The starting design was an antibody Fv modelled against a type II toxin-antitoxin system RelE/ParE family toxin from Flavobacteriaceae. All structures and changes in binding described here were computed, not measured.

Target sequence: MVRTIRWTSRADRIFTEILEFYYRSTKSKSYSRKLNREIDEVLELIKIYPFLGMPSDVAYTRVFVSGHFKIFYEVKPDEIVVQLVWDTRQDPEKFPLT

Starting design: VH: EVKLEESGGGLVQPGGSMKLSCAASGFSLSLFTIDWVRQSPEKGLEWVAEIDTEGENYAIHYAESVKGRFTVSRDDSKSSVYLQMNSLRAEDTGIYYCSGQYGLYWGQGTLVTVSA VL: QVVLTQSPGIMSASPGEKVTITCSASSSLSEMYWFQQKPGTSPKLWIYSTSNLASGVPARFRGSGSGTSYSLTISRMEAEDAATYYCQQFYSYPWTFGGGTKLEIK

Co-folded model of the target and the binder:
Amino acid sequence: MVRTIRWTSRADRIFTEILEFYYRSTKSKSYSRKLNREIDEVLELIKIYPFLGMPSDVAYTRVFVSGHFKIFYEVKPDEIVVQLVWDTRQDPEKFPLT
Amino acid sequence: EVKLEESGGGLVQPGGSMKLSCAASGFSLSLFTIDWVRQSPEKGLEWVAEIDTEGENYAIHYAESVKGRFTVSRDDSKSSVYLQMNSLRAEDTGIYYCSGQYGLYWGQGTLVTVSA
Amino acid sequence: QVVLTQSPGIMSASPGEKVTITCSASSSLSEMYWFQQKPGTSPKLWIYSTSNLASGVPARFRGSGSGTSYSLTISRMEAEDAATYYCQQFYSYPWTFGGGTKLEIK
């Protein structure tokens, strides 16, 4: 069965902030659109291979490393829950998951 | 669709050098960890080297049998990964594959023959 | 390094027969990967994270195991299943493969 993608409120907000950061810093939507497409492509891959991401230190959460991002997600019977899209260029002390 | 294609194989004498290329298309190479895997009748499939993405700080790992002799590198702007092989030995003979994202994608392989 | 020992090295099975291929690890692992290879072609991901079938793999295949003991099972052998099967671990560097099991059709 094909799972759907669901974003937590926090994951959606943080990813939006990442896209806005790159829009402001590059003064163009080009890079932000590229990142969005790449994340969408990786999430489609995770729907096909939900357990290809590695187990993480966060309970029930797997991590898929792609480019300079780490995608933290949970596999449920009918959905993939995106818990965080982490930009590894950021300060590690700001990492929001326990 | 992701495609990987190896090139640069051929015949080389023991002690010689050779550089293999792995070209990616249909996806951004910057998204994927790339591994080199070789195959011979004597040893079957043998992992050779890995180069990670920026998310893993471009970490590089080698099999003990090739450390100090082989160097892996990536050039994301050319959508390519390279394997520089120096001080080649007969036991390095085999088909060399590039493999993406922990075996999800494989190229067709390129034959390397190390023989006097 | 983790040594993977596959058994048997080679076997034959008649159509419809149940096939089991084993992979033993020299130390405990969290999961196992399996690849199918036919002559003249590249390996293909077959089973990942121990028990998950790769896209397009027939449902007659099953992966199982934990710790140091893993297996690939075919519930009913078909002619197209004749191939060499390799196990591989991604638990501890260096990544290692099993020696392969060549499965032939009778």
């Amino acid at each position: 069965m094909v799972r759907t993608i669901r974003w937590t409120s926090r994951a959606d907000r943080i990813f939006t902030e990442i896209l806005e950061f790159y829009y402001r810093s590059t003064k163009s939507k080009s890079y932000s659109r590229k990142l969005n497409r790449e994340i969408d492509e990786v999430l489609e891959l995770i729907k096909i291979y939900p357990f290809l991401g590695m187990p993480s230190d966060v309970a029930y959460t797997r991590v898929f490393v792609s480019g300079h991002f780490k995608i933290f997600y949970e596999v449920k019977p009918d959905e993939i829950v995106v818990q965080l899209v982490w930009d590894t260029r950021q300060d590690p002390e700001k990492f929001p998951l326990t | 669709e992701v495609k990987l294609e190896e090139s640069g194989g051929g015949l080389v004498q023991p002690g010689g050098s050779m550089k293999l290329s792995c070209a990616a298309s249909g996806f951004s190479l910057s998204l994927f960890t790339i591994d080199w895997v070789r195959q011979s009748p004597e040893k079957g499939l043998e992992w050779v080297a890995e180069i990670d993405t920026e998310g893993e700080n471009y970490a590089i790992h080698y099999a003990e049998s090739v450390k100090g002799r082989f160097t892996v590198s990536r050039d994301d702007s050319k959508s390519s990964v390279y394997l520089q092989m120096n001080s080649l030995r007969a036991e390095d003979t085999g088909i060399y594959y590039c493999s993406g994202q922990y075996g999800l994608y494989w190229g067709q392989g390129t034959l390397v023959t190390v023989s006097a | 390094q983790v040594v993977l020992t596959q058994s048997p090295g080679i076997m034959s099975a008649s159509p419809g027969e149940k096939v089991t291929i084993t992979c033993s690890a020299s130390s405990s692992l969290s999961e196992m990967y399996w690849f199918q290879q036919k002559p003249g072609t590249s390996p293909k991901l077959w089973i990942y994270s121990t028990s998950n079938l790769a896209s397009g793999v027939p449902a007659r295949f099953r992966g199982s195991g934990s710790g140091t003991s893993y297996s690939l099972t075919i519930s009913r052998m078909e002619a197209e299943d004749a191939a060499t099967y390799y196990c591989q671990q991604f638990y501890s560097y260096p990544w290692t493969f099993g020696g392969g099991t060549k499965l032939e059709i009778k």

Numbering is sequential along each chain, with antibody residues marked VH or VL. CDR-H1 lay along a target helix, where VH F27, L31 and F32 met target E41, E38 and L45, respectively. CDR-H2 held target V65, G67 and H68, partly through backbone hydrogen bonds, and reached R89. CDR-H3 touched target L45, Y49, M54 and F64, while VL covered the loop carrying target Y49, F51 and L52 and formed a salt bridge to R62. This design was the current lead at the outset.

The first candidate combined VH E54K, VH E56Y and VL L29V. In CDR-H2, VH E54 had touched target H68 and paired with R89, and VH E56 had rested on V65; VL L29 had no stable contact. It came out far behind in the prediction, with no reliable binding pose. Placing lysine opposite target R89 plausibly turned attraction into repulsion, although that substitution was not tested alone.

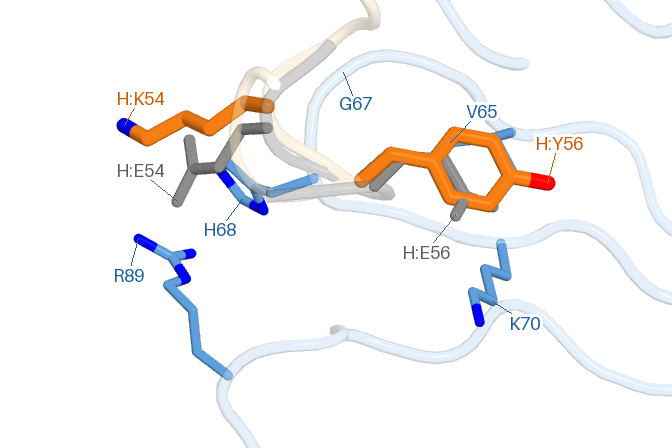
VH E54K and E56Y near target V65, H68 and R89, with old side chains gray, new ones orange and target residues blue. These views use one predicted model apiece and draw its polar contacts as dashes; some don't hold up in repeat predictions, and the text doesn't count them.

Next came VH T53V with VL S30N. The CDR-H2 threonine had packed against target G67 and hydrogen-bonded to its backbone, whereas the CDR-L1 serine made no lasting contact. The prediction put this candidate about level with the current lead, and it was not kept. Valine retained the packing and the asparagine stayed unengaged, suggesting that the threonine hydroxyl was dispensable when a similar shape replaced it.

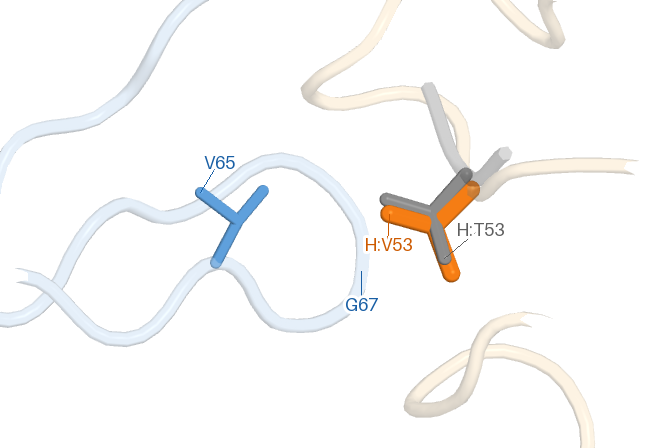
VH T53V beside target V65 and G67.

VH G55W and Q101I changed a CDR-H2 glycine that shared a backbone hydrogen bond with target G67, and a CDR-H3 glutamine lying against target F64. The pair came out far behind in the prediction and could not be placed with confidence. Such a close backbone approach may leave no room for tryptophan, though the isoleucine could also have contributed.

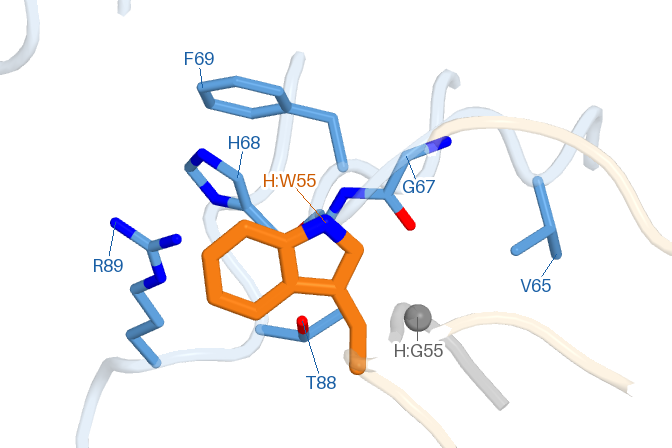
VH G55W laid onto the earlier design's pose, near target G67, H68 and R89.

In the fourth candidate, VH F27R replaced the ring against target E41, and VH E54W replaced the partner of target H68 and R89. The predicted result fell far behind the current lead, and no dependable pose emerged. Tryptophan cannot form the salt bridge, a possible cause that could not be separated from the effect of the new arginine.

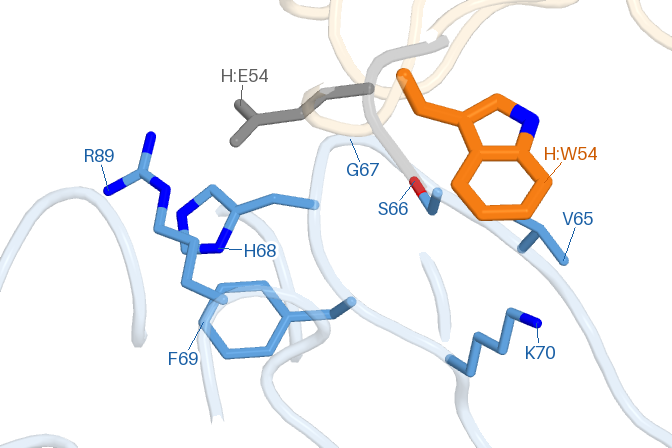
VH E54W laid onto the earlier design's pose, near target H68, K70 and R89.

VH S28H was then tried with VL E31N and Y48P. VH S28 had grazed target E38, VL E31 had paired with R62, and the framework residue VL Y48 had covered Y49, F51 and L52. This candidate also finished far behind in the prediction, without a settled pose. Proline was a likely culprit, since it removes a broad aromatic surface and can distort the backbone leading into CDR-L2.

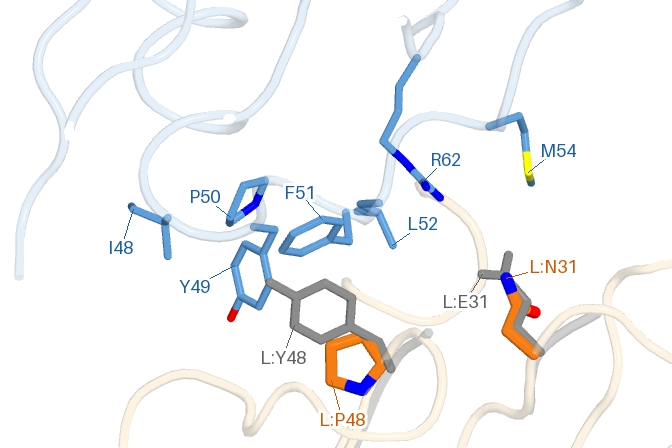
VL Y48P and E31N laid onto the earlier design's pose, near target Y49, F51, L52 and R62.

VH Y102I and VL S49T altered a CDR-H3 tyrosine resting on target M54 and a CDR-L2 serine in light contact with F51 and R62. In the prediction, they came out behind. The isoleucine only brushed target L52, the threonine only brushed F51, and the salt bridge from VL E31 to target R62 disappeared. The contacts did not establish which loss, if any, was responsible.

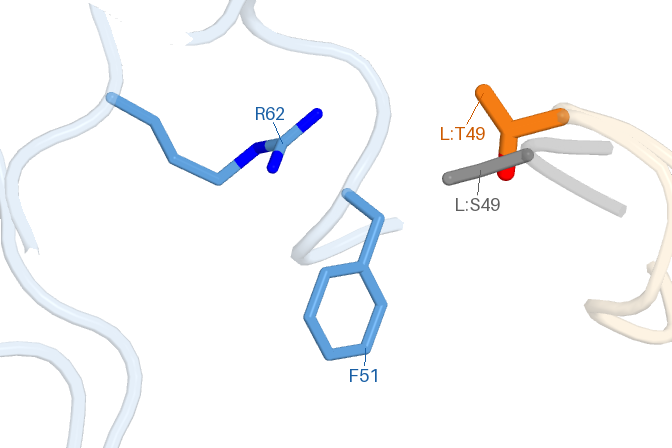
VL S49T beside target F51 and R62.

The seventh candidate carried VH D52K in CDR-H2 and VL W95Y in CDR-L3, where neither original residue touched the target consistently. It came out ahead in the prediction and became the current lead. Neither new residue made a stable contact, so direct contacts did not explain the gain; an effect on loop shape or overall charge was possible. VL E31 lost its salt bridge to target R62 here too, suggesting that this pairing was not essential.

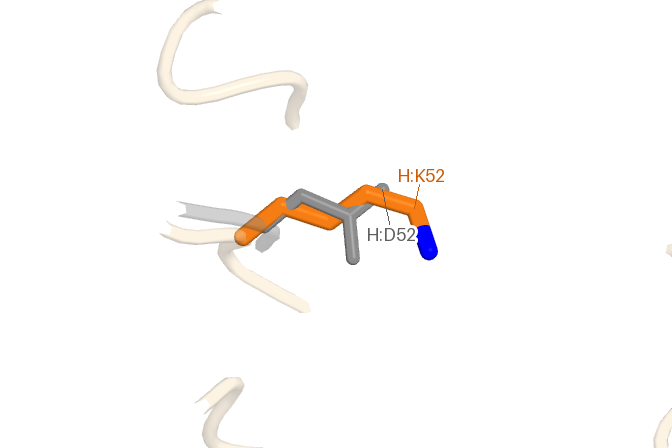
VH D52K, with no target residue close enough to be drawn.

VH F27N, L31R and E56K followed. In the current lead, VH F27 skimmed target E41 and VH E56 lay on V65, while VH L31 packed against E38 and made backbone hydrogen bonds to S66 and G67. The prediction left this candidate far behind, with no trustworthy pose. Arginine might seem suited to the acidic helix, but it may have fitted poorly in the leucine's place; the other substitutions clouded that reading.

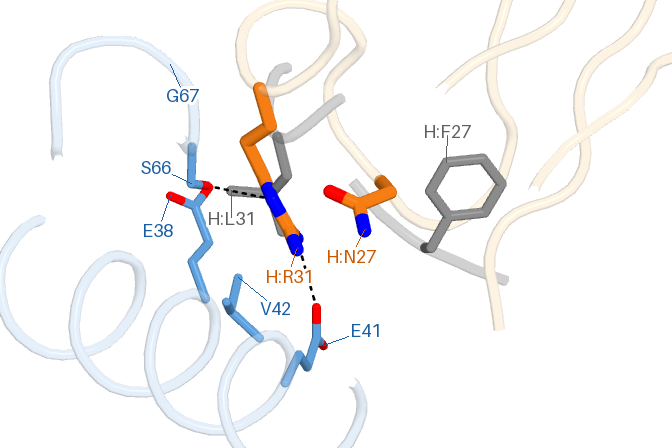
VH L31R and F27N near target E38, E41, S66 and G67.

VH L31P and T53S changed two residues that both hydrogen-bonded to the backbone of target G67. Together they came out far behind in the prediction, and the complex had no well-defined arrangement. Proline lacks a backbone amide hydrogen and restricts loop geometry, while serine lacks threonine's methyl group, so either could have disturbed the fit.

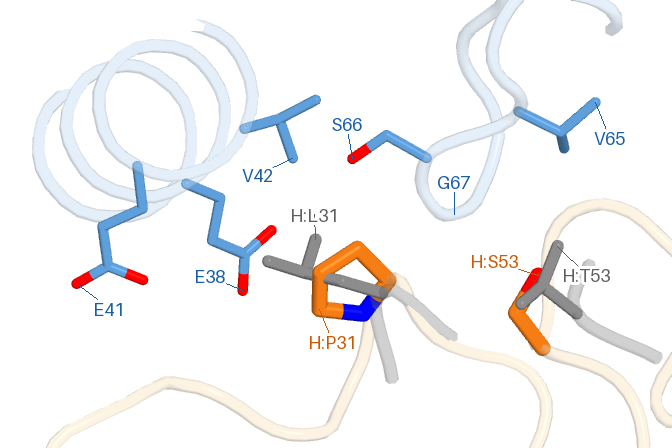
VH L31P and T53S near target E38, V65, S66 and G67.

The tenth candidate revisited those G67 partners with VH L31I and T53S, adding VL E31Y at a residue now only grazing target M54. It too landed far behind in the prediction and yielded no reliable pose. Isoleucine branches closer to the backbone than leucine, so shape may have mattered at VH 31 beyond hydrophobicity. The recurring serine and the new tyrosine were also possible causes.

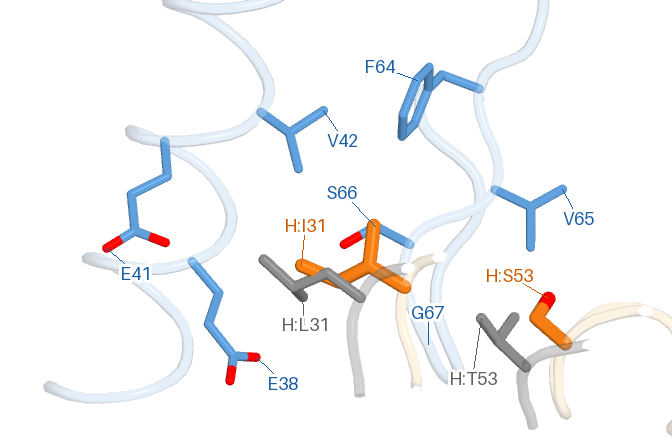
VH L31I and T53S near target E38, V42, S66 and G67.

In CDR-L2, VL S49R and N52D replaced a serine skimming target F51 and R62 and an asparagine packed against F51. This pair came out behind in the prediction. The arginine hydrogen-bonded to the backbone of target F51 and L52 and touched L52 and M54, but sat near the like-charged R62; the aspartate stayed on F51. CDR-H1 gained contacts with target E41, while VH S30, E54 and E56 lost contacts with G67, H68 and V65, respectively. Repulsion or a shifted pose may have outweighed the additions.

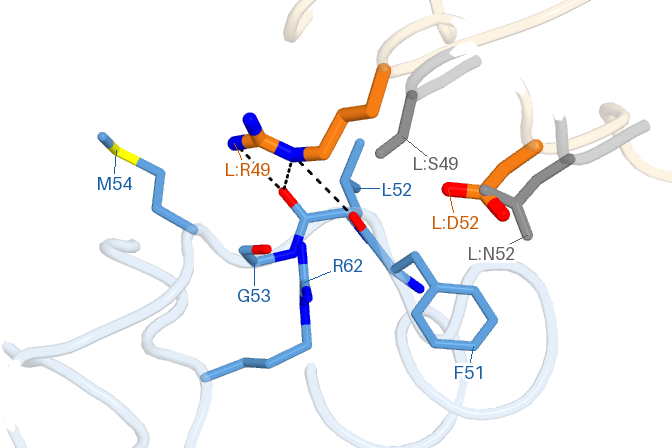
VL S49R and N52D beside target F51, L52, M54 and R62.

VH S28T and F32Y both lay in CDR-H1, where the serine touched and hydrogen-bonded to target E38 and the phenylalanine rested on L45. The prediction placed the candidate ahead, and both substitutions entered the current lead. VH T28 still touched target E38 but now hydrogen-bonded to E41 through both backbone and side chain. VH Y32 kept the L45 contact and also bonded to E41. VH L31 gained packing on E41, although VH S30 lost its backbone bond to G67. Offering hydroxyls to the glutamate while preserving hydrophobic contact probably explained the pair's gain.

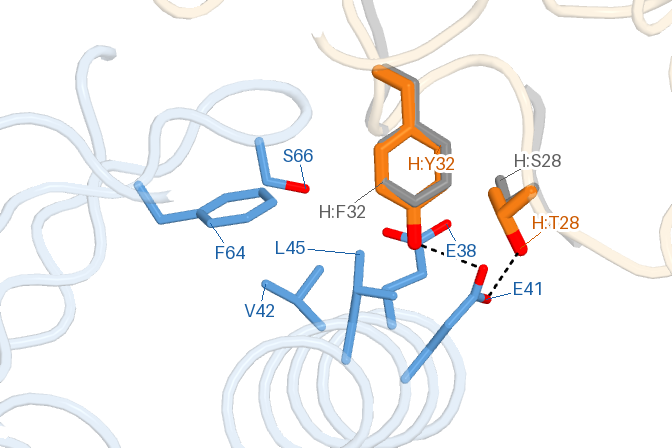
VH S28T and F32Y beside target E38, E41 and L45.

VH L31P was next paired with VL E31D. By then the leucine packed against target E38, E41, V42 and S66 and retained its backbone bonds, whereas the glutamate just reached M54. Far behind in the prediction, this candidate had no convincing pose. Since the VL substitution was conservative and peripheral, proline was the likelier cause.

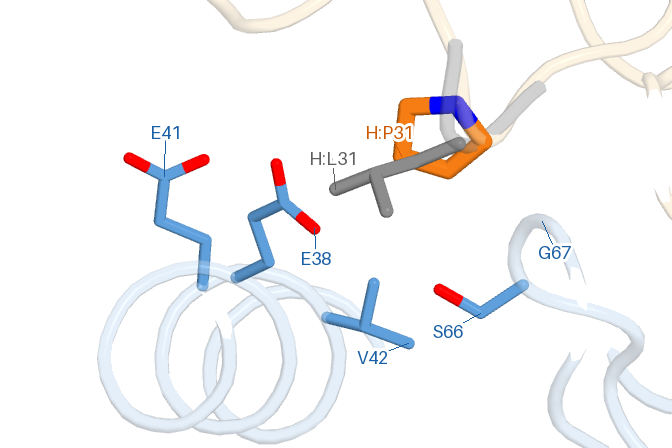
VH L31P among target E38, E41, V42, S66 and G67.

VH T53Y and L104Y put tyrosines in place of the threonine on target G67 and the CDR-H3 leucine against L45, Y49 and L52. They came out far behind in the prediction, leaving the binding arrangement uncertain. Both original residues already lay against the target, so a larger ring at either site may have crowded the interface.

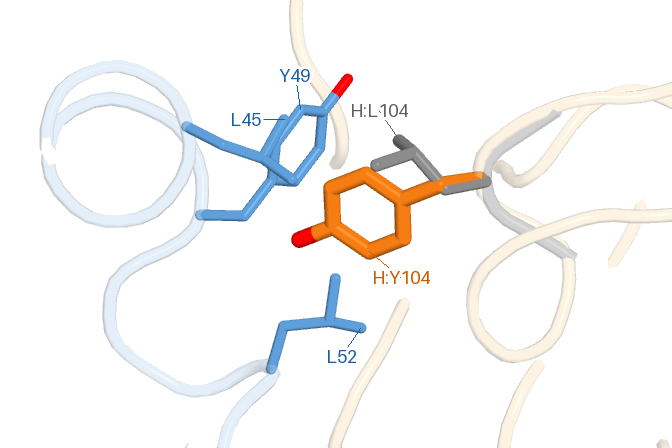
VH L104Y laid onto the earlier design's pose, near target L45, Y49 and L52.

The fifteenth candidate, VH T28D with L31V, changed the threonine bonded to target E41 and the leucine spanning the helix and S66. It fell far behind the current lead in the prediction. The aspartate formed a salt bridge with target K34 but sat close to the negative E38. Valine kept contact with S66 and G67 yet no longer reached the helix, and VH Y32 lost E41 and L45. Gains at target L52, M54 and R62 apparently could not offset the loosened hold on the helix.

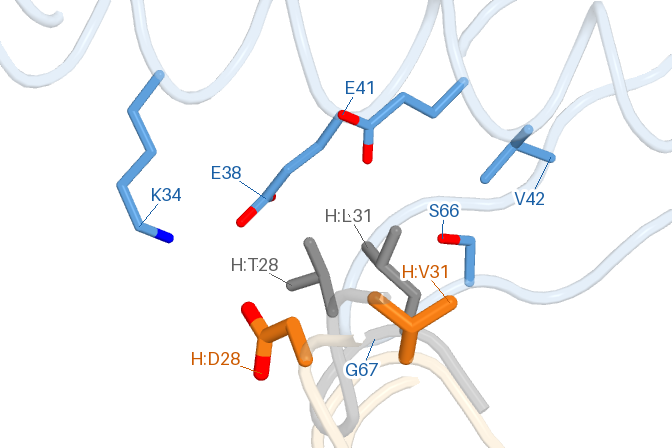
VH L31V and T28D near target K34, E38, E41 and S66.

VH T28Y and E56V were combined with VL S55F. The threonine had engaged target E38 and E41, the glutamate had touched V65, and the CDR-L2 serine's backbone had bonded to Y49. The prediction put the combination far behind. The tyrosine lay across target R37, E38 and E41, bonding to R37 and keeping the backbone bond to E41. However, the valine had no stable contact, the phenylalanine touched I48 without the Y49 bond, and VH E54 left H68. Extra helix contact seemingly did not compensate for losses elsewhere.

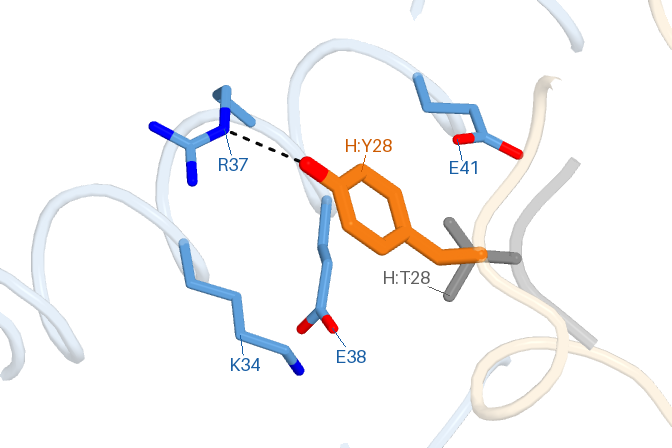
VH T28Y beside target K34, R37, E38 and E41.

Another candidate joined VH I34M, T53V and Y102V. The threonine touched and hydrogen-bonded to target G67, while neither VH I34 nor, by this stage, VH Y102 had a lasting contact. It came out ahead in the prediction and became the current lead. VH V53 packed against both target V65 and G67, VH V102 brushed L52, and VH M34 stayed unengaged. The added nonpolar packing may have helped, but VH T53V had earlier appeared in a level candidate, so no single substitution could take the credit.

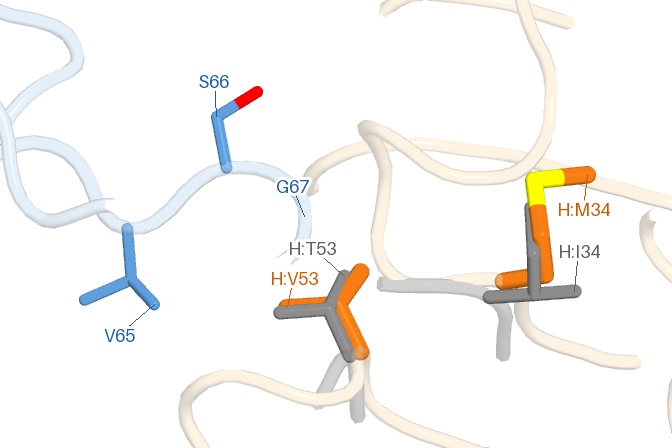
VH T53V and I34M with target V65, S66 and G67.

That candidate was the best overall, finishing far ahead of the starting design in the prediction with a confidently modelled interface. It carried VH S28T, F32Y, I34M, D52K, T53V and Y102V, together with VL W95Y.

Final design: VH: EVKLEESGGGLVQPGGSMKLSCAASGFTLSLYTMDWVRQSPEKGLEWVAEIKVEGENYAIHYAESVKGRFTVSRDDSKSSVYLQMNSLRAEDTGIYYCSGQVGLYWGQGTLVTVSA VL: QVVLTQSPGIMSASPGEKVTITCSASSSLSEMYWFQQKPGTSPKLWIYSTSNLASGVPARFRGSGSGTSYSLTISRMEAEDAATYYCQQFYSYPYTFGGGTKLEIK

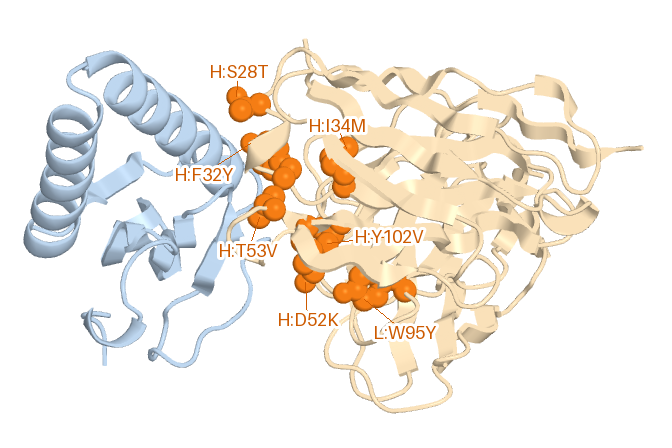
The whole final complex, with the target pale blue, the binder pale orange and side chains that differ from the start as orange spheres.

The predictions favored a binder that held the target helix and the V65 to H68 segment together, although every candidate combined substitutions, so individual preferences remained inferences. On the helix, they favored hydroxyl donors for target E41: threonine at VH 28 and tyrosine at VH 32, whose ring also covered L45 and F64. Leucine at VH 31 linked the two surfaces, and every candidate replacing it fell far behind. In CDR-H2, they favored a compact branched residue at VH 53, glutamate at VH 54 for target R89, glycine at VH 55 for the G67 backbone, and glutamate at VH 56 against V65. VH Q101 on target F64, VH L104 on L45 and Y49, and VL Y48, N52 and S55 along the Y49 to L52 loop completed the interface.

The predictions argued against proline at VH 31 or VL 48, bulky aromatics at VH 53 to 56 or VH 104, and like charges beside target E38, R62 or R89. The salt bridge to target R62 appeared expendable. The favored candidates kept the shape of the central contact residues, changing them only modestly or altering positions with no steady target contact.